How does a binder get a grip on a surface where acidic and basic side chains crowd around a few small nonpolar ones? A charge that attracts one residue may repel its neighbor, and any polar group that gets buried has to give up its water. That was the problem posed by this site on galactoside O-acetyltransferase from Candidatus Peregrinibacteria, and our binder was a nanobody. Every structure and binding outcome here came from computation, not from experiment.

The target sequence, possibly one domain of the enzyme, was: MPPSGLKSRLYGWSGIQIGKRVHLSPGVYIADGYRSNLVELQDQCVLSPYVVLVPSSHPNTSFLAEKWQVSKRAKITIGRGAWVGAGAVILPGVTVGEGAIIGANAVVRSDVAPYEIAAGVPAKRVGDVRDKPQVQS

The starting nanobody, numbered sequentially and not by an antibody scheme, was: QVQLQESGGGLVQPGGSLRLSCAASGDIGSDYYLGWYRQSPGKQRELVATIDASGKAAHVYSVKGRFTISRENAKNAWYLQMNSLKPEDTGVYYCHARDDDNNESWGQGTQVTVSS

We'll call the best design at each stage the parent. Round one made the replacement R98I in the binder's CDR3, where arginine formed a salt bridge with target E116 but sat near the like charge of target R125. The complex was predicted to be looser than the parent's. No reliable pose emerged, but the salt bridge was probably worth more than the repulsion cost.

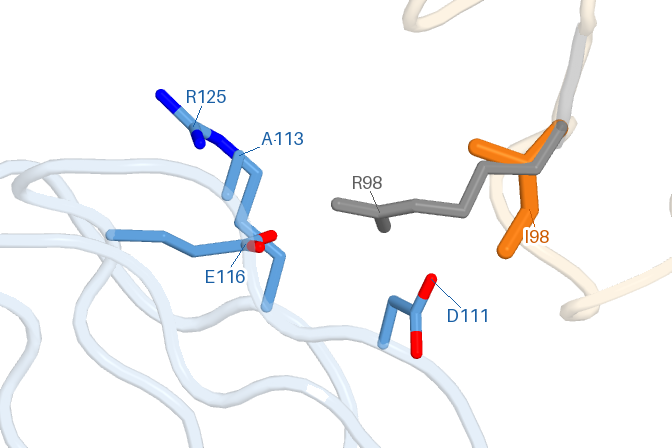
R98I is laid onto the parent's pose near target E116 and R125, with the old side chain gray, the new one orange and the target's residues blue. In every panel, a dashed line is a polar contact in that particular model; the text follows the consensus of the predictions, so the two can differ.

Round two tried A58E in CDR2, where alanine rested against target P114. The predicted outcome was a less stable complex. The binder could not be placed with confidence; perhaps a larger, charged side chain fitted poorly against the proline ring.

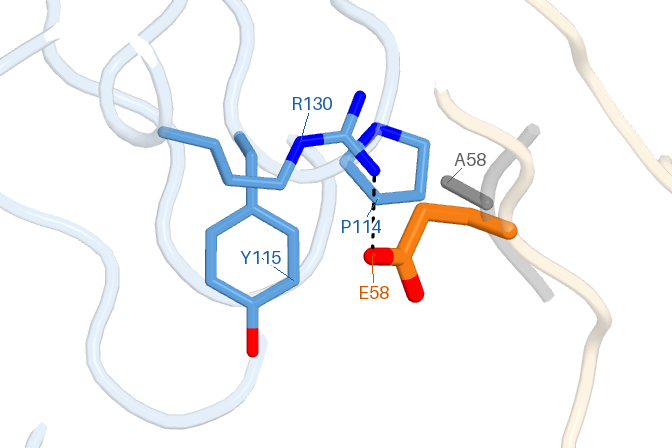
A58E is shown with target P114, Y115 and R130.

Round three combined D52S in CDR2 with N102F in CDR3. The aspartate had paired with target R125 while lying near the acidic target D128, and the asparagine had hydrogen-bonded to the backbone of target A123. The pair seemed to help predicted binding greatly, and this design became the parent.

Binder F102 now lay against target V112, E116, K124 and R125, while S52 only grazed target D128 and R130. Binder Y33 gained a hydrogen bond to target D128, among other changes, although framework contacts with target K75 and E98 disappeared. Covering the carbon-rich parts of side chains with a ring may have helped, as may removing an acid from beside another acid, but this round could not divide the credit.

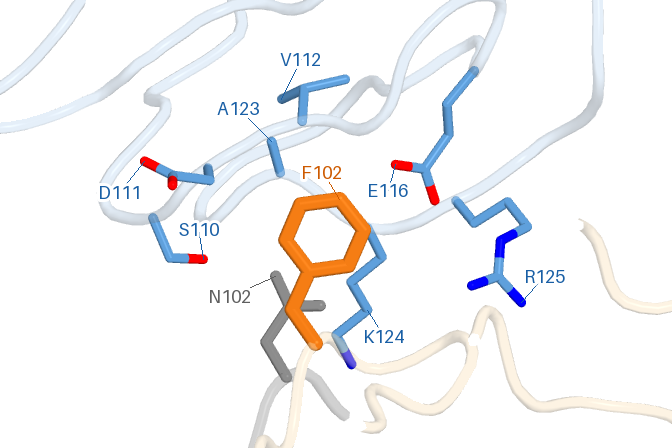
N102F is shown with target V112, E116, A123, K124 and R125.

Round four made D31I in CDR1, where the old residue hydrogen-bonded through its backbone to target R125. The replacement improved predicted binding and was carried forward into a new parent. Yet I31 made no lasting contact with the target. Instead, binder Y32 settled against target R125 and binder D100 formed a salt bridge with it, while binder R98 no longer crowded that charge. The benefit may therefore have come indirectly, through rearranged loops.

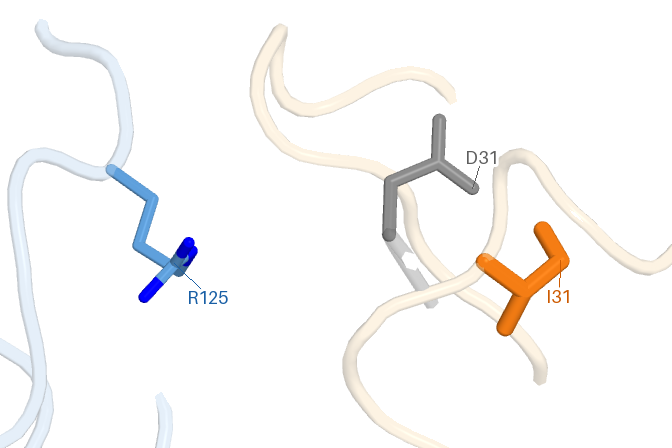
D31I is shown with target R125.

Round five paired S52F with F102D. The serine had only brushed target D128 and R130, whereas the phenylalanine covered target S110, V112, E116, A118, A123 and K124. With both replacements, the binder was expected to bind far less avidly. There was no trustworthy pose to inspect, and either the added bulk or the lost ring could have been responsible.

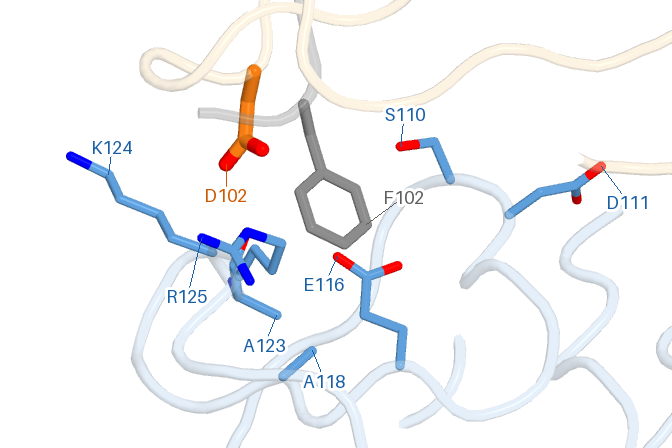
F102D is laid onto the parent's pose near target S110, E116, A118, A123 and K124.

Round six put S52F, at that same lightly engaged serine, together with Y33R in CDR1. The tyrosine had leaned on target A113, E116 and R125 and hydrogen-bonded to D128. Against the parent, the variant lost on predicted affinity.

The binder shifted, so that R33 paired with target E116 and F52 lay against target E116 and R125. Meanwhile binder L47 and A58 came away from target P114. The new contacts apparently did not repay the ones surrendered.

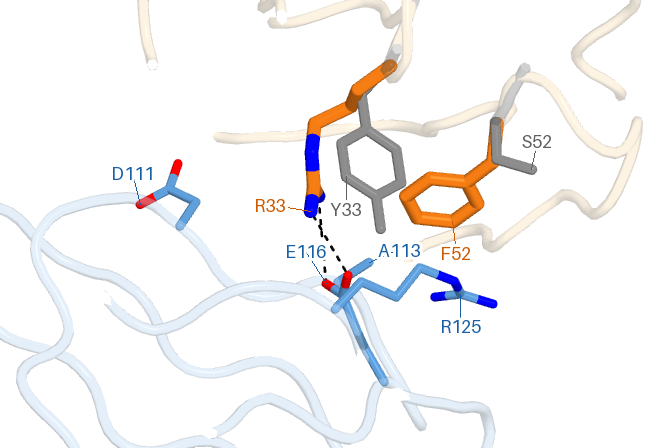
Y33R and S52F appear near target A113, E116 and R125, with the parent laid onto the new pose.

Round seven took S52F alone, replacing the serine that skimmed target D128 and R130. The modelled complex was far looser than the parent's, and no dependable pose was found. Perhaps the ring had no room unless the binder moved, as it had in round six.

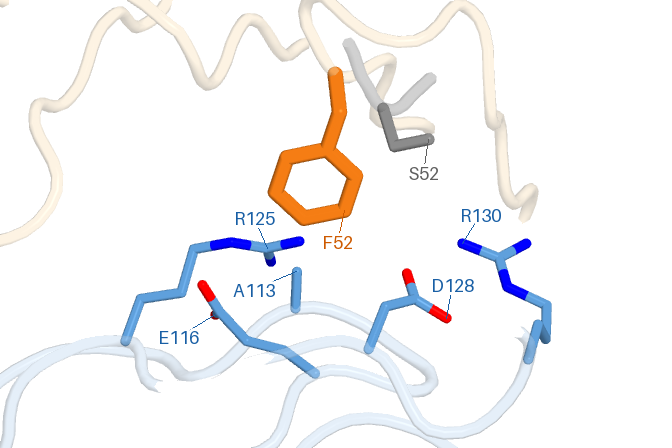
S52F is shown with target E116, R125, D128 and R130.

Round eight took F102D alone, exchanging the ring that lay across target V112, A118 and their neighbors. The computed outcome was a strongly destabilized complex. The pose was uncertain, but the patch seemed to favor a broad nonpolar partner, and aspartate may also have been repelled by target E116.

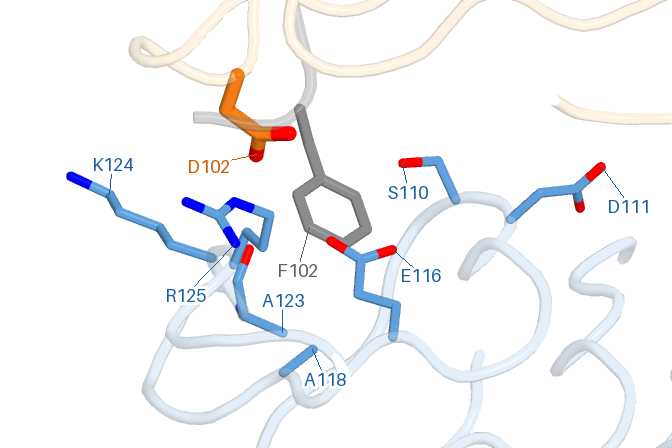
F102D is overlaid on the parent's pose beside target E116, A118, A123 and K124.

Round nine brought T50A and A58G together in CDR2. The threonine had scarcely reached target P114, while the alanine sat against target P114 and Y115. The pair seemed to hurt predicted binding. Binder A50 only grazed target A113 and P114, and G58 made just glancing contact with target P114 and R130. Losing the methyl group at position 58 was a plausible cause, although neither replacement was tested alone.

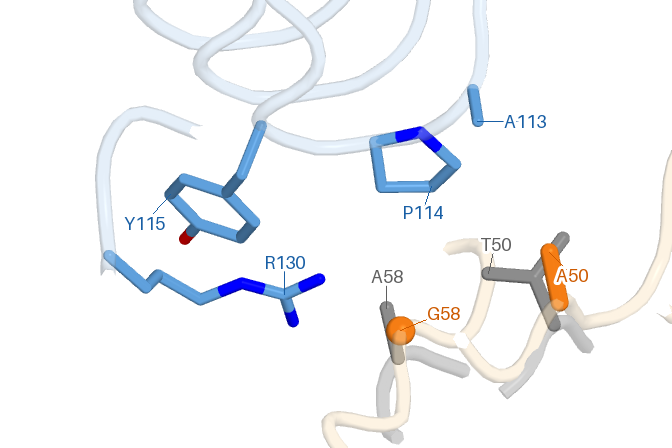
T50A and A58G are shown with target A113, P114, Y115 and R130.

Round ten tried K56S in CDR2. This lysine lay along target R130, shared hydrogen bonds with it involving both backbones, and formed a salt bridge with target D131. The replacement sharply reduced predicted binding and left no convincing pose. Serine presumably lacked both the length to follow the arginine and the charge to pair with the aspartate.

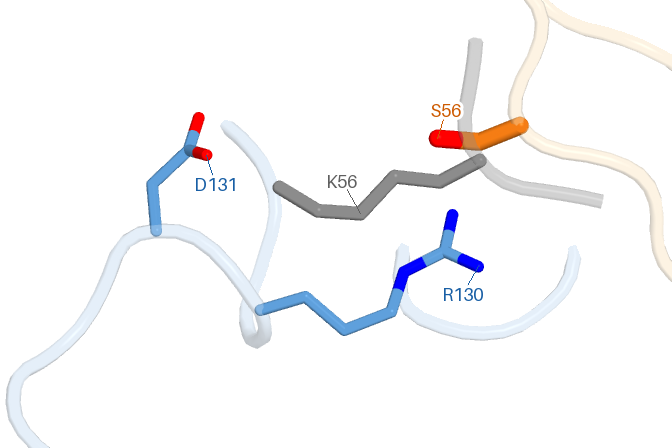
K56S is shown with target R130 and D131.

Round eleven combined Y32F in CDR1 with D101E in CDR3. The tyrosine had rested on target R125, and the aspartate had formed a salt bridge with target K124. With these replacements, the binder was expected to bind less avidly.

Both new residues kept those contacts, so nothing local explained the result. Elsewhere, binder Y37 lost its hydrogen bond to target D111 and binder D100 lost its salt bridge to target R125, which may have outweighed gains such as a hydrogen bond from binder S54 to target D131.

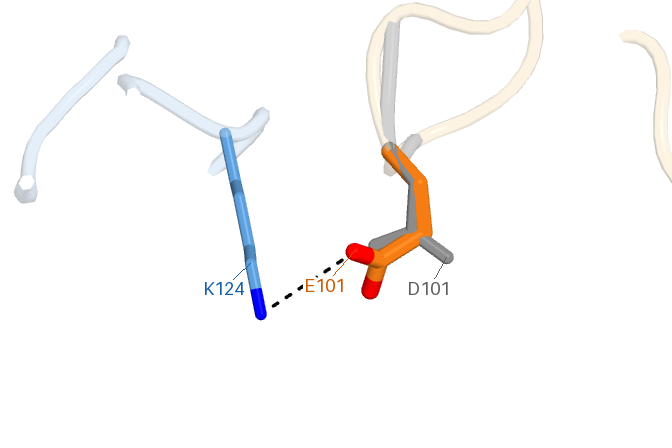
D101E is shown with target K124.

Round twelve made Y33R by itself, replacing the tyrosine that touched target A113, E116, R125 and D128. Against the parent, the variant lost heavily on computed affinity. Its placement was unresolved, but a flexible cation was probably a poor substitute for a ring beside target R125. Notice that Y33R and S52F each fared worse alone than together: their effects did not simply add.

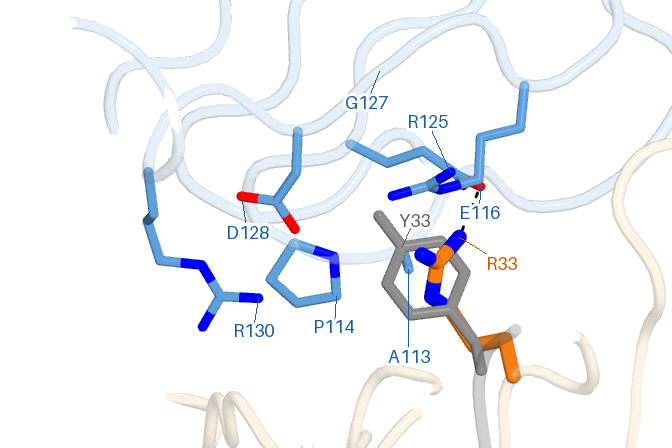
Y33R is shown with target A113, E116, R125 and D128.

Round thirteen tried Y33N, putting a small amide in place of that same ring and its hydrogen bond to target D128. The complex was predicted to be much looser than the parent's. Binder N33 hardly reached target A113. Since a neutral replacement also did badly, the tyrosine's own shape and reach probably mattered.

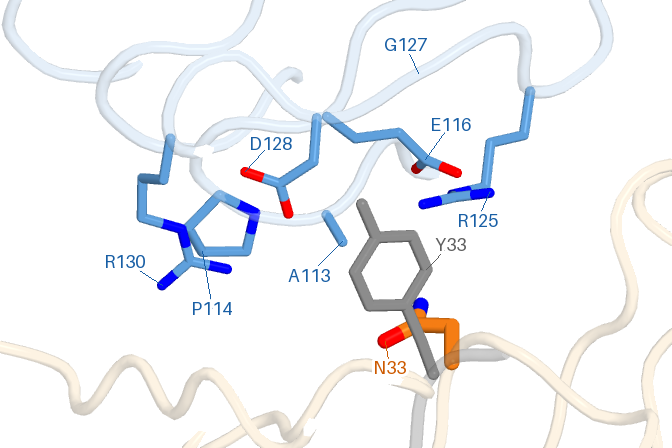
Y33N is shown with target A113, E116, R125 and D128.

Round fourteen made R98H at the binder's salt bridge with target E116. The predicted outcome was a far less stable complex. Histidine still reached the glutamate, but with a hydrogen bond. Taken with R98I, this suggested that the position needed a long, positively charged side chain, whereas histidine is shorter and mostly neutral.

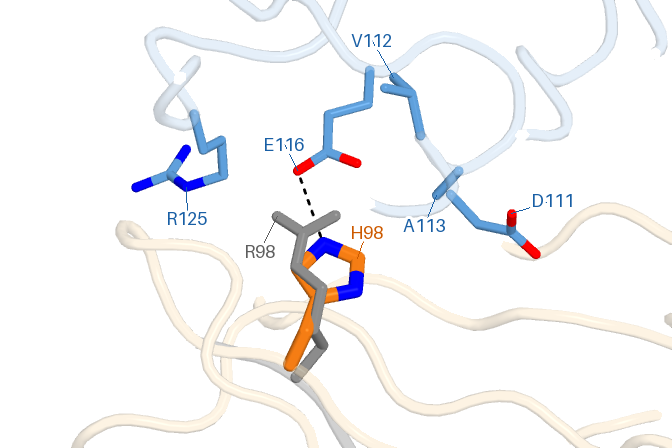
R98H is shown with target D111, E116 and R125.

Round fifteen tried D100G in CDR3, where aspartate held target R125 through packing, a salt bridge and a hydrogen bond between backbones. The replacement seemed to hurt modelled binding. Glycine kept only the backbone bond, and binder Y33 also lost its contact with that arginine. The acidic side chain probably contributed, and glycine may have loosened the loop as well.

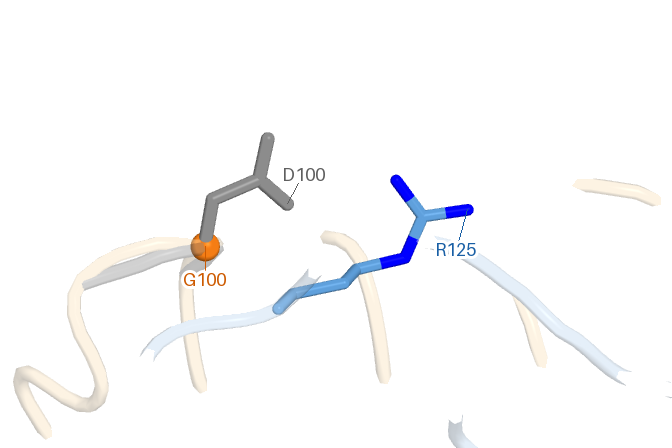
D100G is shown with target R125.

The best design overall was therefore the parent from round four, carrying D31I, D52S and N102F. It was predicted to bind far better than the starting nanobody, with moderate confidence in its modelled interface.

Its sequence was: QVQLQESGGGLVQPGGSLRLSCAASGDIGSIYYLGWYRQSPGKQRELVATISASGKAAHVYSVKGRFTISRENAKNAWYLQMNSLKPEDTGVYYCHARDDDFNESWGQGTQVTVSS

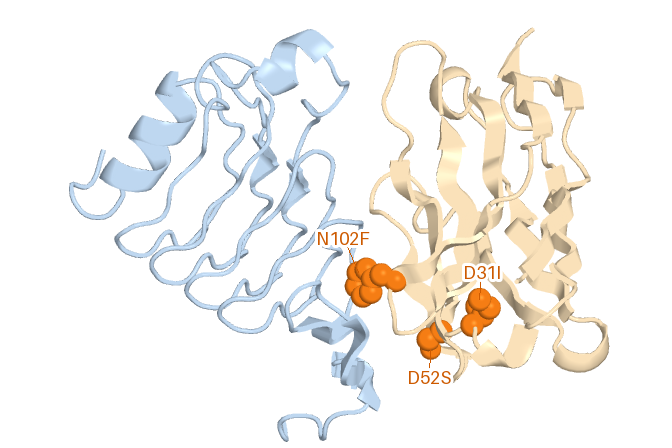
The whole final complex is shown with the target pale blue, the binder pale orange and the side chains of D31I, D52S and N102F as orange spheres.

So what did this target want from a binder? The predictions favored aromatic rings at binder Y33 and F102, the first reaching from target A113 to D128 and the second covering the patch around target V112 and A118. They favored matched charges around those rings: binder K56 with target D131, R98 with target E116, and D100 with target R125. Binder D101 also paired with target K124, though its charge was never removed to test it.

They preferred small side chains at binder S52 and at A58, which faced target P114, and isoleucine over aspartate at position 31, apparently for indirect reasons. And they argued against adding bulk at 52 or glutamate at 58, trading the rings at 33 and 102 for polar or charged groups, and swapping the salt-bridging side chains for shorter, neutral ones.